# Replacements in a minibinder against an MmcB-related protein

The target is DNA repair protein MmcB-related protein.

Target sequence: MPLLSVFDVAPMVDGRQSPSAIKVRRGAARLLRDLGFAVVPELTLADGRRADLVGIGVDGEVVIVEIKSSLADYRADDKWPSYKRACDRFFFASLPEVGDIFPADEGLIMTDGFDAALVREAVPQRLTATVRRAIHLRVAQTAARRLHELEDPQPQITVAV

Starting binder sequence: MSEEERKRRELSRLFRGYRQVFRQLRELERAPDADSPEGRALAARYRAQLEEYQRKILAFVDQ

Modelled complex:
Amino acid sequence: MPLLSVFDVAPMVDGRQSPSAIKVRRGAARLLRDLGFAVVPELTLADGRRADLVGIGVDGEVVIVEIKSSLADYRADDKWPSYKRACDRFFFASLPEVGDIFPADEGLIMTDGFDAALVREAVPQRLTATVRRAIHLRVAQTAARRLHELEDPQPQITVAV
Amino acid sequence: MSEEERKRRELSRLFRGYRQVFRQLRELERAPDADSPEGRALAARYRAQLEEYQRKILAFVDQ
């Protein structure tokens, strides 16, 4: 059985992700791991919105990466500023063909789906201890739940059995 | 080979080069002698290489 990666499995509630979004997530997650972050995709935050990638550093730093697959995707999103209040550093991530359409003062990751570059650093914002603790708990519970499902999947009842 | 494929391969090469230097810098920063004059000089060279890759990638996507 091939090893499943949390980065290859989309949450069932949100449905399918585009091939472009999958490539960007894979490349961005690889970069975050190279930076020393533990990464959780599709984290549901307290307000019910789902962050595309959340990274937790060894010192507890919280990074959020929002994936934008196109100019239209970026233009349609007026809610990304709220994610900055939930992390210490915020990045957009995209494929190169999207171009640099993002605000010049925001962090930017570009990737071809295999490798990635941190093309613009994020300006850090310090979370309060209360908000950081809440996000750490959400990450821990989400990651533990997903790990358990990978290690001990619930049995399915099928007619073919 | 088409011009689109040539451009894609060149861009992939830039990303790979960036990642290789990036990993070398991270490994250096974790070494016991990272703060030596030699360690700091090598880190500065890696950072300069990363900045050059960043510039090349951004210039490439503006074509």

All structures and binding outcomes here are predicted by computation, not measured.

## The helix 2 face and the Phe15 site

The first mutant changes binder Arg26 to Gln and Leu58 to His, and the result is a predicted loss. Arg26, on helix 1, lies against target Leu35 and hydrogen-bonds to its backbone, whereas Gln only grazes the target there. On helix 2, His58 still meets target Val119, but binder Gln54 no longer rests on that residue. Either replacement could be responsible, and the starting design remains the parent sequence.

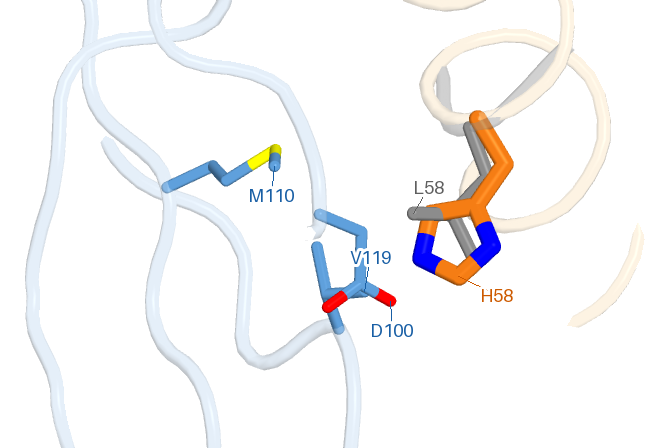
Leu58 to His near target Asp100, Met110 and Val119, with the old side chain gray, the new one orange and target residues blue. Only one of the repeated predictions is pictured each time, with dashes for its possible hydrogen bonds; the description keeps to bonds found in a majority of the models.

Changing binder Phe15 to Trp and Gln54 to Val also gives a predicted loss. Phe15, on helix 1, covers a broad patch of the target: Pro96, Met110, Thr111, Asp112, Asp115, Ala116 and Ala117. Trp keeps all but Asp112, while Val54 cannot reproduce the glutamine's hydrogen bond to the backbone of target Leu118. Other contacts also go, including the salt bridge from binder Arg19 to target Asp34, so the pair may disturb how the helices sit.

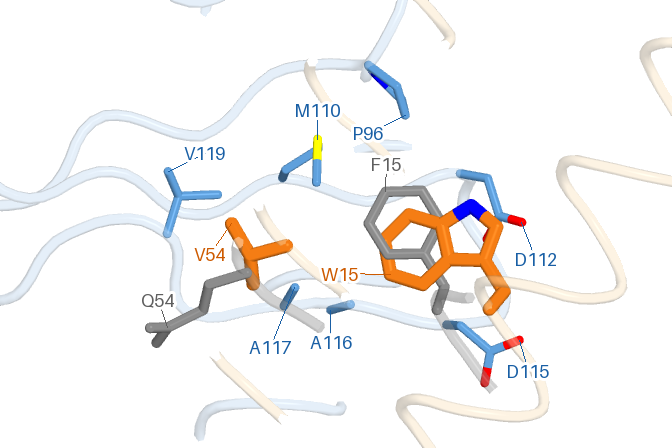
Phe15 to Trp and Gln54 to Val, with target residues including Pro96, Met110, Asp112 and Val119.

Binder Leu58 to Phe, on its own, comes out as a predicted loss. Leu touches only target Val119, and the ring reaches Met110 and Asp100 as well. The wider contact brings no benefit, perhaps because a bulky nonpolar group is a poor neighbor for the aspartate.

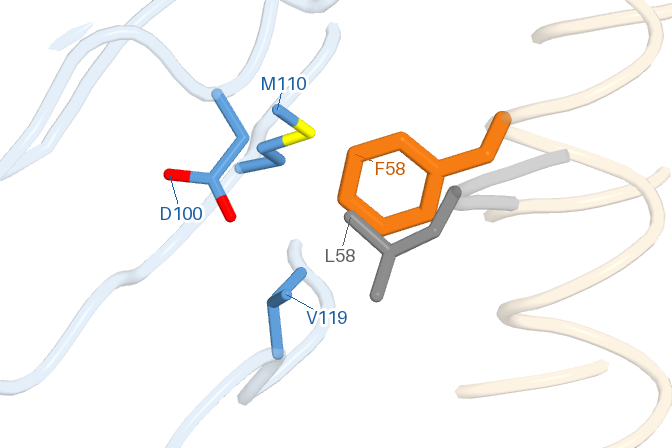
Leu58 to Phe beside target Asp100, Met110 and Val119.

With binder Phe15 to Lys, the predicted loss is large. The binder can no longer be placed on the target with confidence, so there are no new contacts to interpret. A flexible, charged chain is presumably a poor substitute for a ring lying against target Pro96 and Met110, even with aspartates nearby.

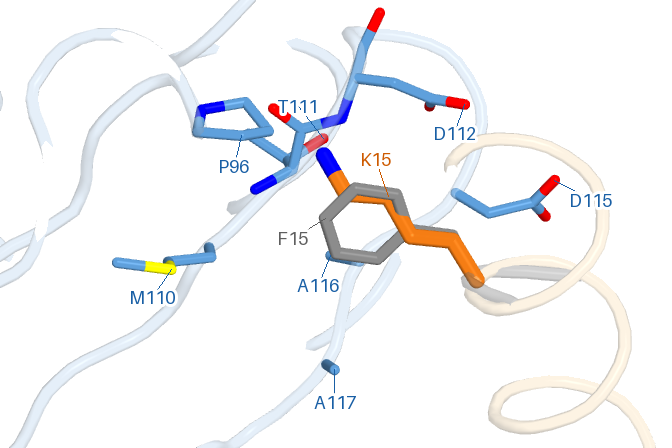
Phe15 to Lys, overlaid on the parent's pose among target Pro96, Met110, Asp112 and Asp115.

Binder Phe15 to His likewise brings a large predicted loss, and no reliable binding mode emerges. Histidine keeps a flat ring but is smaller and more polar, which suggests that aromatic shape alone does not satisfy this patch.

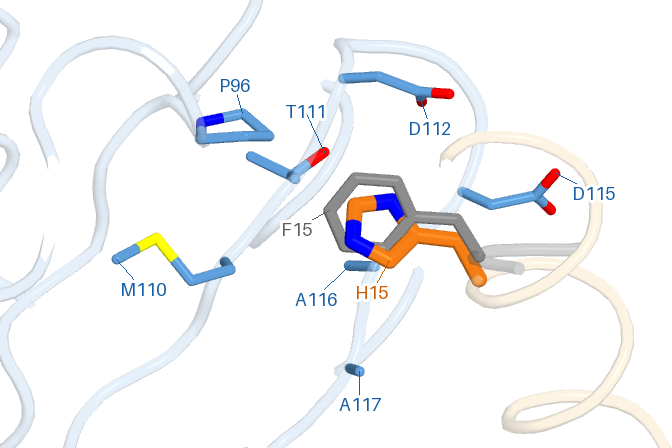
Phe15 to His, with target residues including Pro96, Met110, Ala116 and Ala117.

The next mutant takes binder Phe15 to Ser, for another large predicted loss. Again the placement is uncertain. Serine removes almost all of the side chain's nonpolar surface, and the phenyl ring looks increasingly like the anchor of the complex.

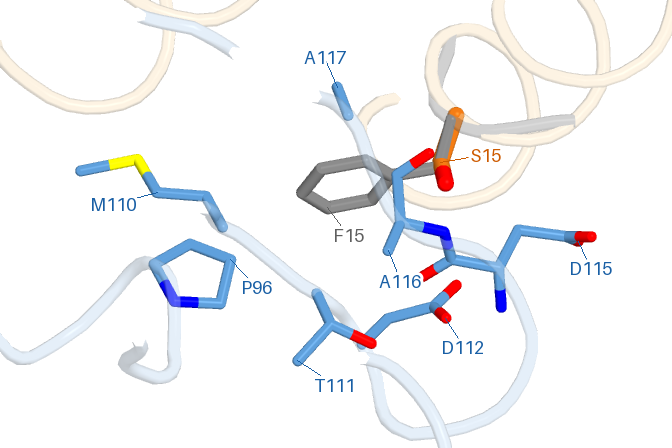
Phe15 to Ser, superimposed on the parent's pose near target Pro96, Met110, Thr111 and Ala116.

## The acidic loop and the strand backbone

Binder Ser12 to Lys leaves predicted binding essentially unchanged. The serine, on helix 1, hydrogen-bonds to Asp112 in a target loop, while lysine only brushes Asp112 and Asp115, forming no salt bridge. Binder Ile57 gains a contact with target Val119. The serine's bond seems dispensable, but the replacement is not carried forward.

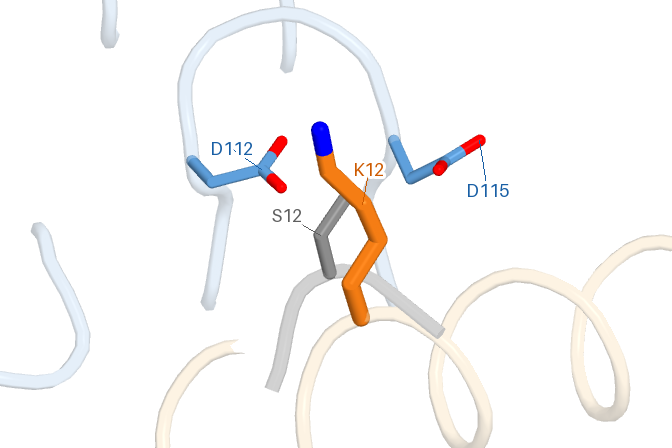
Ser12 to Lys next to target Asp112 and Asp115.

Binder Gln54 to Arg yields a predicted gain. Both side chains rest on target Val119, but the hydrogen bond moves from the backbone of target Leu118 to that of Val119. Arginine's length and its several donor groups may suit the exposed carbonyls of this strand. Arg54 enters the parent sequence.

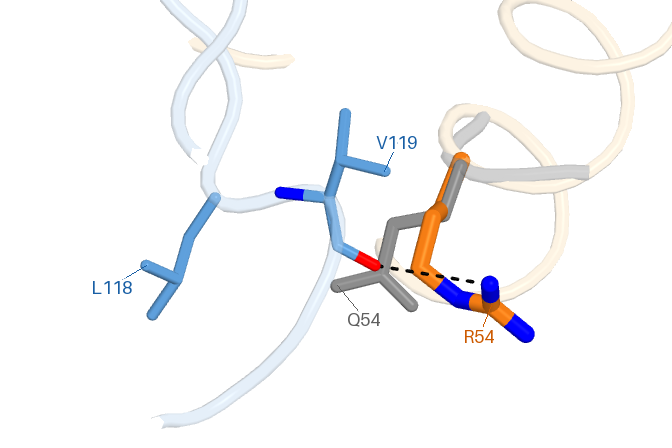
Gln54 to Arg alongside target Leu118 and Val119.

On this new parent, binder Phe15 to Ile produces a predicted loss. Ile still meets target Thr111, Asp112, Asp115 and Ala116, but it gives up Pro96, Met110 and Ala117. Contacts rearrange elsewhere too, and binder Arg54 loses its backbone bond. A branched hydrophobic residue can apparently hold a pose without spanning the patch as the ring does.

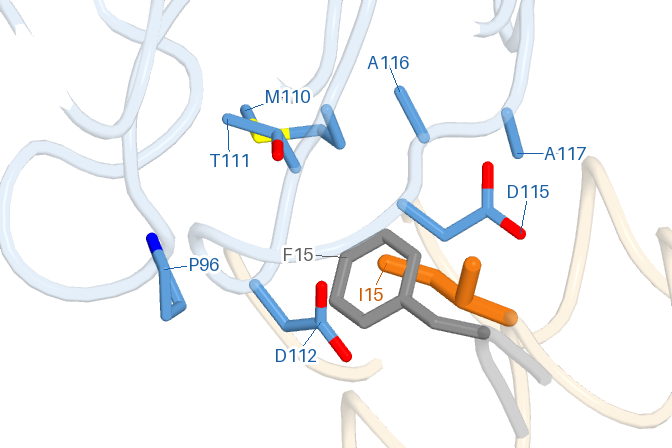
Phe15 to Ile amid target Pro96, Met110, Thr111, Ala116 and Ala117.

## The target helix and the edge of the strand

Pairing binder Arg19 to Ala with Leu58 to Glu leads to a predicted loss. Arg19, on helix 1, forms salt bridges with target Asp34 and Asp115, although it lies near the like-charged target Arg30. Ala keeps only a touch on Asp115, while Glu58 still lies against target Val119. The missing bridges are a plausible cause, though this mutant does not separate the two replacements.

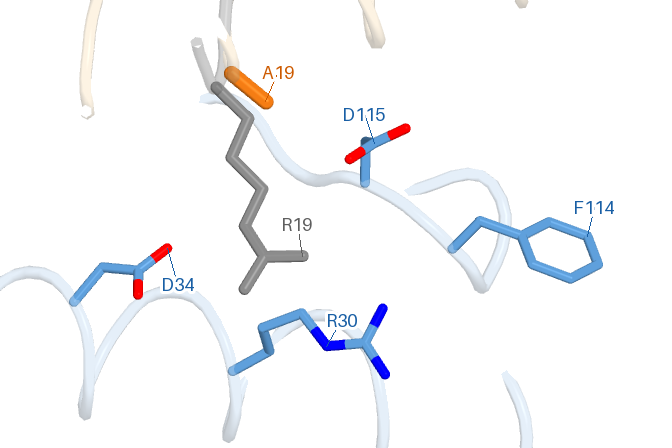
Arg19 to Ala, with target Arg30, Asp34, Phe114 and Asp115.

Binder Phe22 to Leu together with Val61 to Leu gives a predicted gain. Phe22, on helix 1, lies across Leu31, Asp34 and Leu35 of the target helix, and Leu22 retains only Leu35. Near the end of helix 2, Leu61 keeps the valine's contacts with target Pro96 and Met110 but drops Gly99, and binder Ile57 picks up target Val119. These contacts do not readily explain the gain, and neither leucine can be credited alone. Both join the parent sequence.

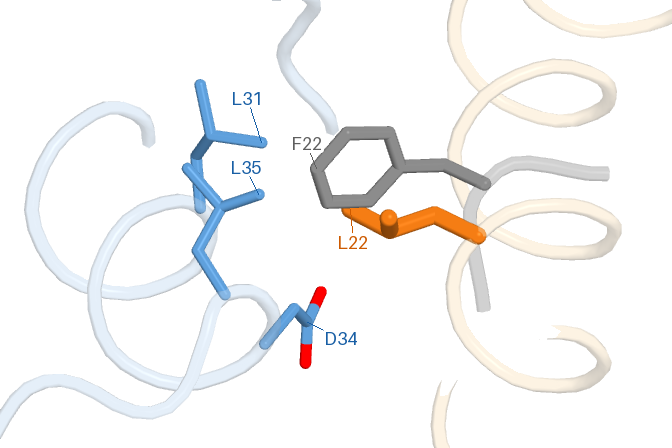
Phe22 to Leu facing target Leu31, Asp34 and Leu35.

A mutant carrying binder Arg23 to His and Arg54 to Met shows a predicted loss. On helix 1, His23 gives up the salt bridge to target Asp34 and finds no lasting partner. Met54 spreads over target Leu118, Val119 and Arg120, but cannot donate the backbone hydrogen bond, which in this parent goes to Leu118. Losing either polar interaction could account for the result.

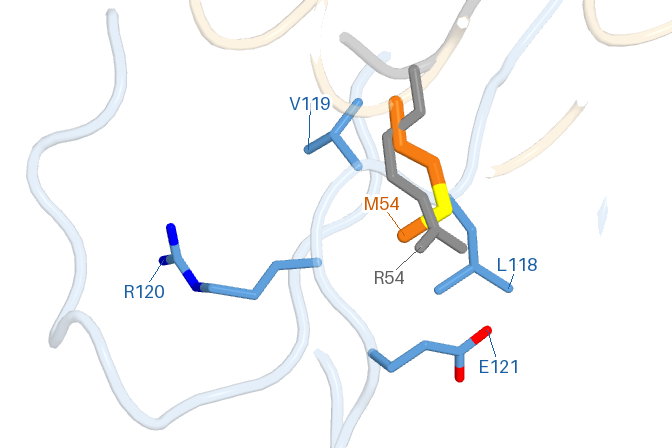
Arg54 to Met along target Leu118, Val119, Arg120 and Glu121.

Binder Leu58 to Glu, now alone, is a predicted gain and is carried into the parent sequence. Leu rests on target Val119, whereas Glu has no persistent contact, and binder Ile57 also leaves Val119. Binder Arg54 loses its bond to target Leu118, but helix 1 engages more: binder Arg16, Tyr18 and Arg23 gain contacts with target Asp115, Leu31 and Asp34, respectively. A polar residue here may let the binder settle toward helix 1. The result also points to Ala19 as the liability in the earlier pair, although the parent has changed since then.

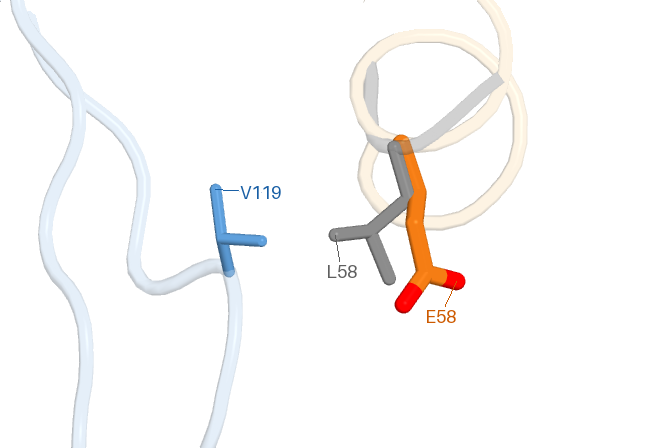
Leu58 to Glu near target Val119.

Binder Ile57 to Leu results in a predicted loss. This helix 2 residue only skims target Ala117 and Val119, and Leu skims Ala117 alone. Binder Tyr18 gains a hydrogen bond to the backbone of target Leu118, but the helix 1 contacts that arrived with Glu58 disappear. The effect is probably indirect, with side-chain shape influencing how the helices are seated.

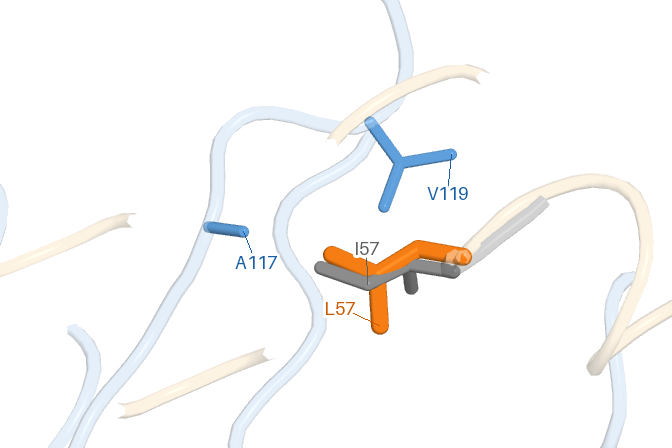
Ile57 to Leu beside target Ala117 and Val119.

## The outer surface and the rim

Binder Arg45 to Glu is predicted to be neutral and is not retained. Neither side chain makes a stable contact with the target from this part of helix 2, which probably explains why reversing the charge matters so little.

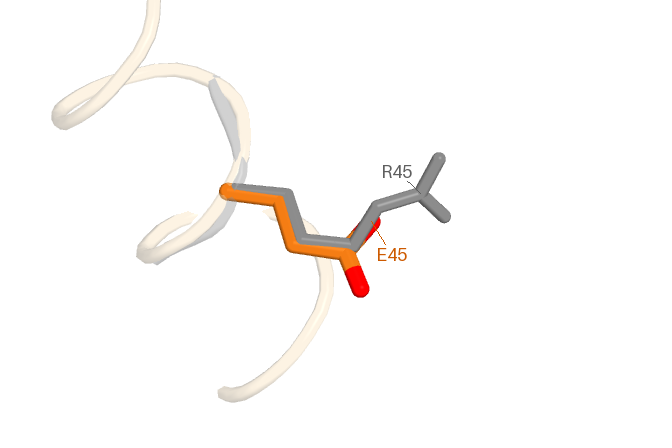
Arg45 to Glu, with no target residue close enough to draw.

Binder Ser2 to Thr makes no appreciable difference to the prediction. Both residues stay clear of the target in the N-terminal loop, and the parent sequence keeps Ser.

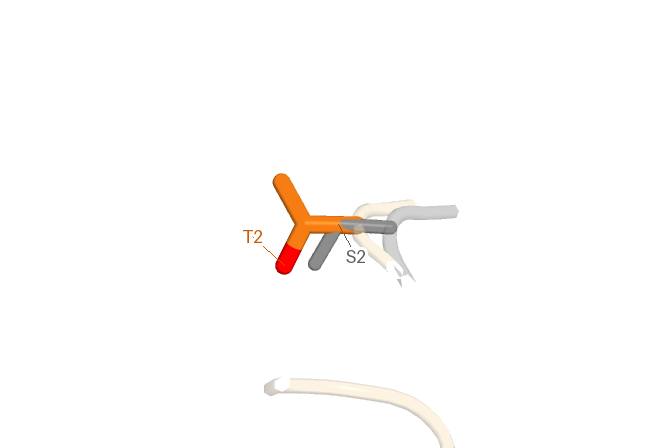
Ser2 to Thr, with no target residue within drawing range.

For binder Arg26 to Val, predicted binding again holds about level. Arg lies against target Leu35, while Val merely grazes Asp34, and binder Leu22 loses a contact that it makes with that aspartate in this parent. Arg26 stays, though it seems to contribute little here, a reason not to pin the earlier paired loss on Gln26 alone.

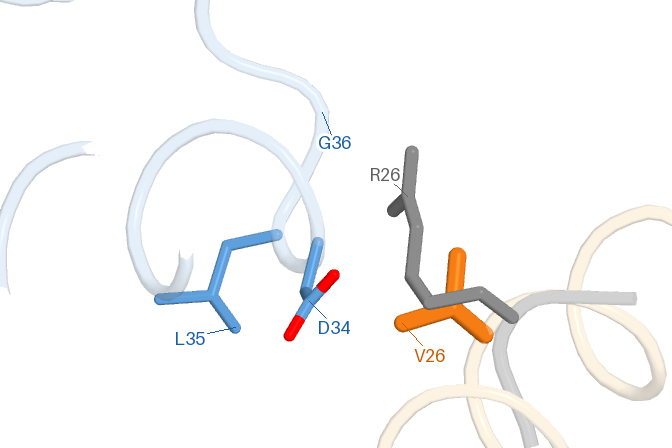
Arg26 to Val near target Asp34, Leu35 and Gly36.

## The central patch and the adjoining strand

Combining binder Glu10 to Asp with Phe15 to Ile causes a large predicted loss. Position 10, on helix 1, has no lasting target contact before or after. Ile15 retains only target Met110, Asp115 and Ala116, binder Ser12 loses its bond to target Asp112, and binder Asp62 approaches the like-charged target Asp100. Ile15 was already unfavorable alone, and the greater loss here could reflect Asp10 or the altered parent.

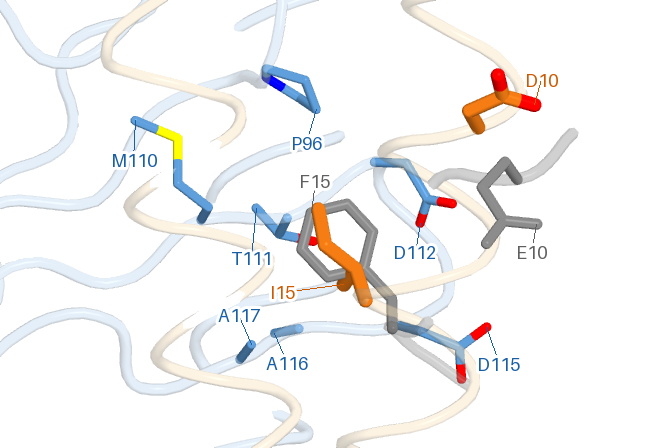
Phe15 to Ile and Glu10 to Asp, with target residues including Pro96, Met110, Asp112 and Asp115.

Binder Arg54 to Asn registers as a predicted loss. Asn still touches target Val119, but bonds to the backbone of Leu118 instead of Val119, much as the original Gln did. Because Arg itself uses either partner in different parents, its advantage more likely lies in reach or charge than in one particular bond.

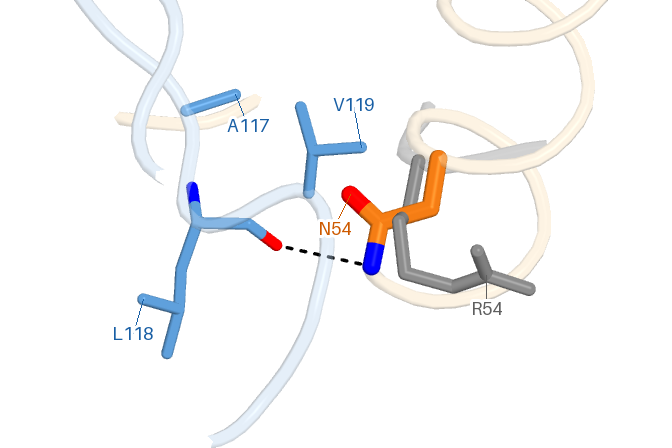
Arg54 to Asn along target Ala117, Leu118 and Val119.

## The whole interface

The best design carries Phe22 to Leu, Gln54 to Arg, Leu58 to Glu and Val61 to Leu. It shows a large predicted gain over the start, and its interface is modelled with confidence.

Final binder sequence: MSEEERKRRELSRLFRGYRQVLRQLRELERAPDADSPEGRALAARYRAQLEEYRRKIEAFLDQ

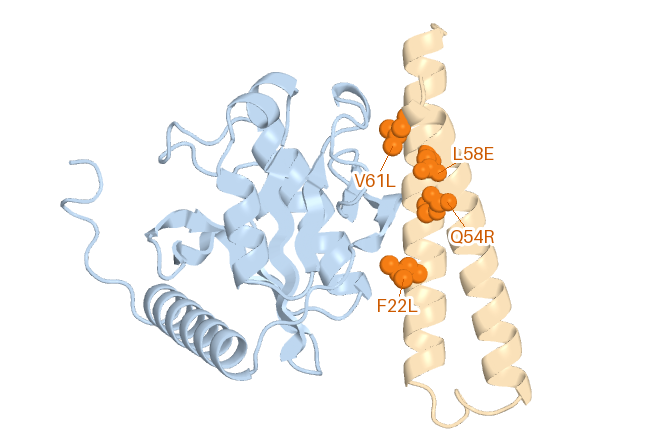
The final complex, with the target pale blue, the binder pale orange and side chains that differ from the start as orange spheres.

Above all, the predictions favor Phe at binder position 15, spanning the target patch around Pro96, Met110 and Ala117, with binder Tyr18 alongside on target Leu31, Ala117 and Leu118. They favor Arg at binder position 54, a long hydrogen-bond donor for the target's strand backbone. They also support keeping binder Arg19 against target Asp34 and Asp115, and binder Arg23 against Asp34, although that evidence comes from paired replacements. Leucines at binder positions 22 and 61 are favored as a pair, one by target Leu35 and the other by target Pro96 and Met110. Binder position 57 does better with Ile than Leu, and position 58 with Glu than Leu, even though the glutamate stays off the target.

The binder changes to avoid, by these predictions, are polar, charged or smaller residues at position 15, shorter neutral side chains at 54, and a bulky aromatic ring at 58. The replacements tried at positions 2, 12 and 45, and Val at 26, make little difference. Predicted binding to this target appears to rest on a well-fitted aromatic anchor flanked by well-placed arginines, and extra contact at the edges does not necessarily help.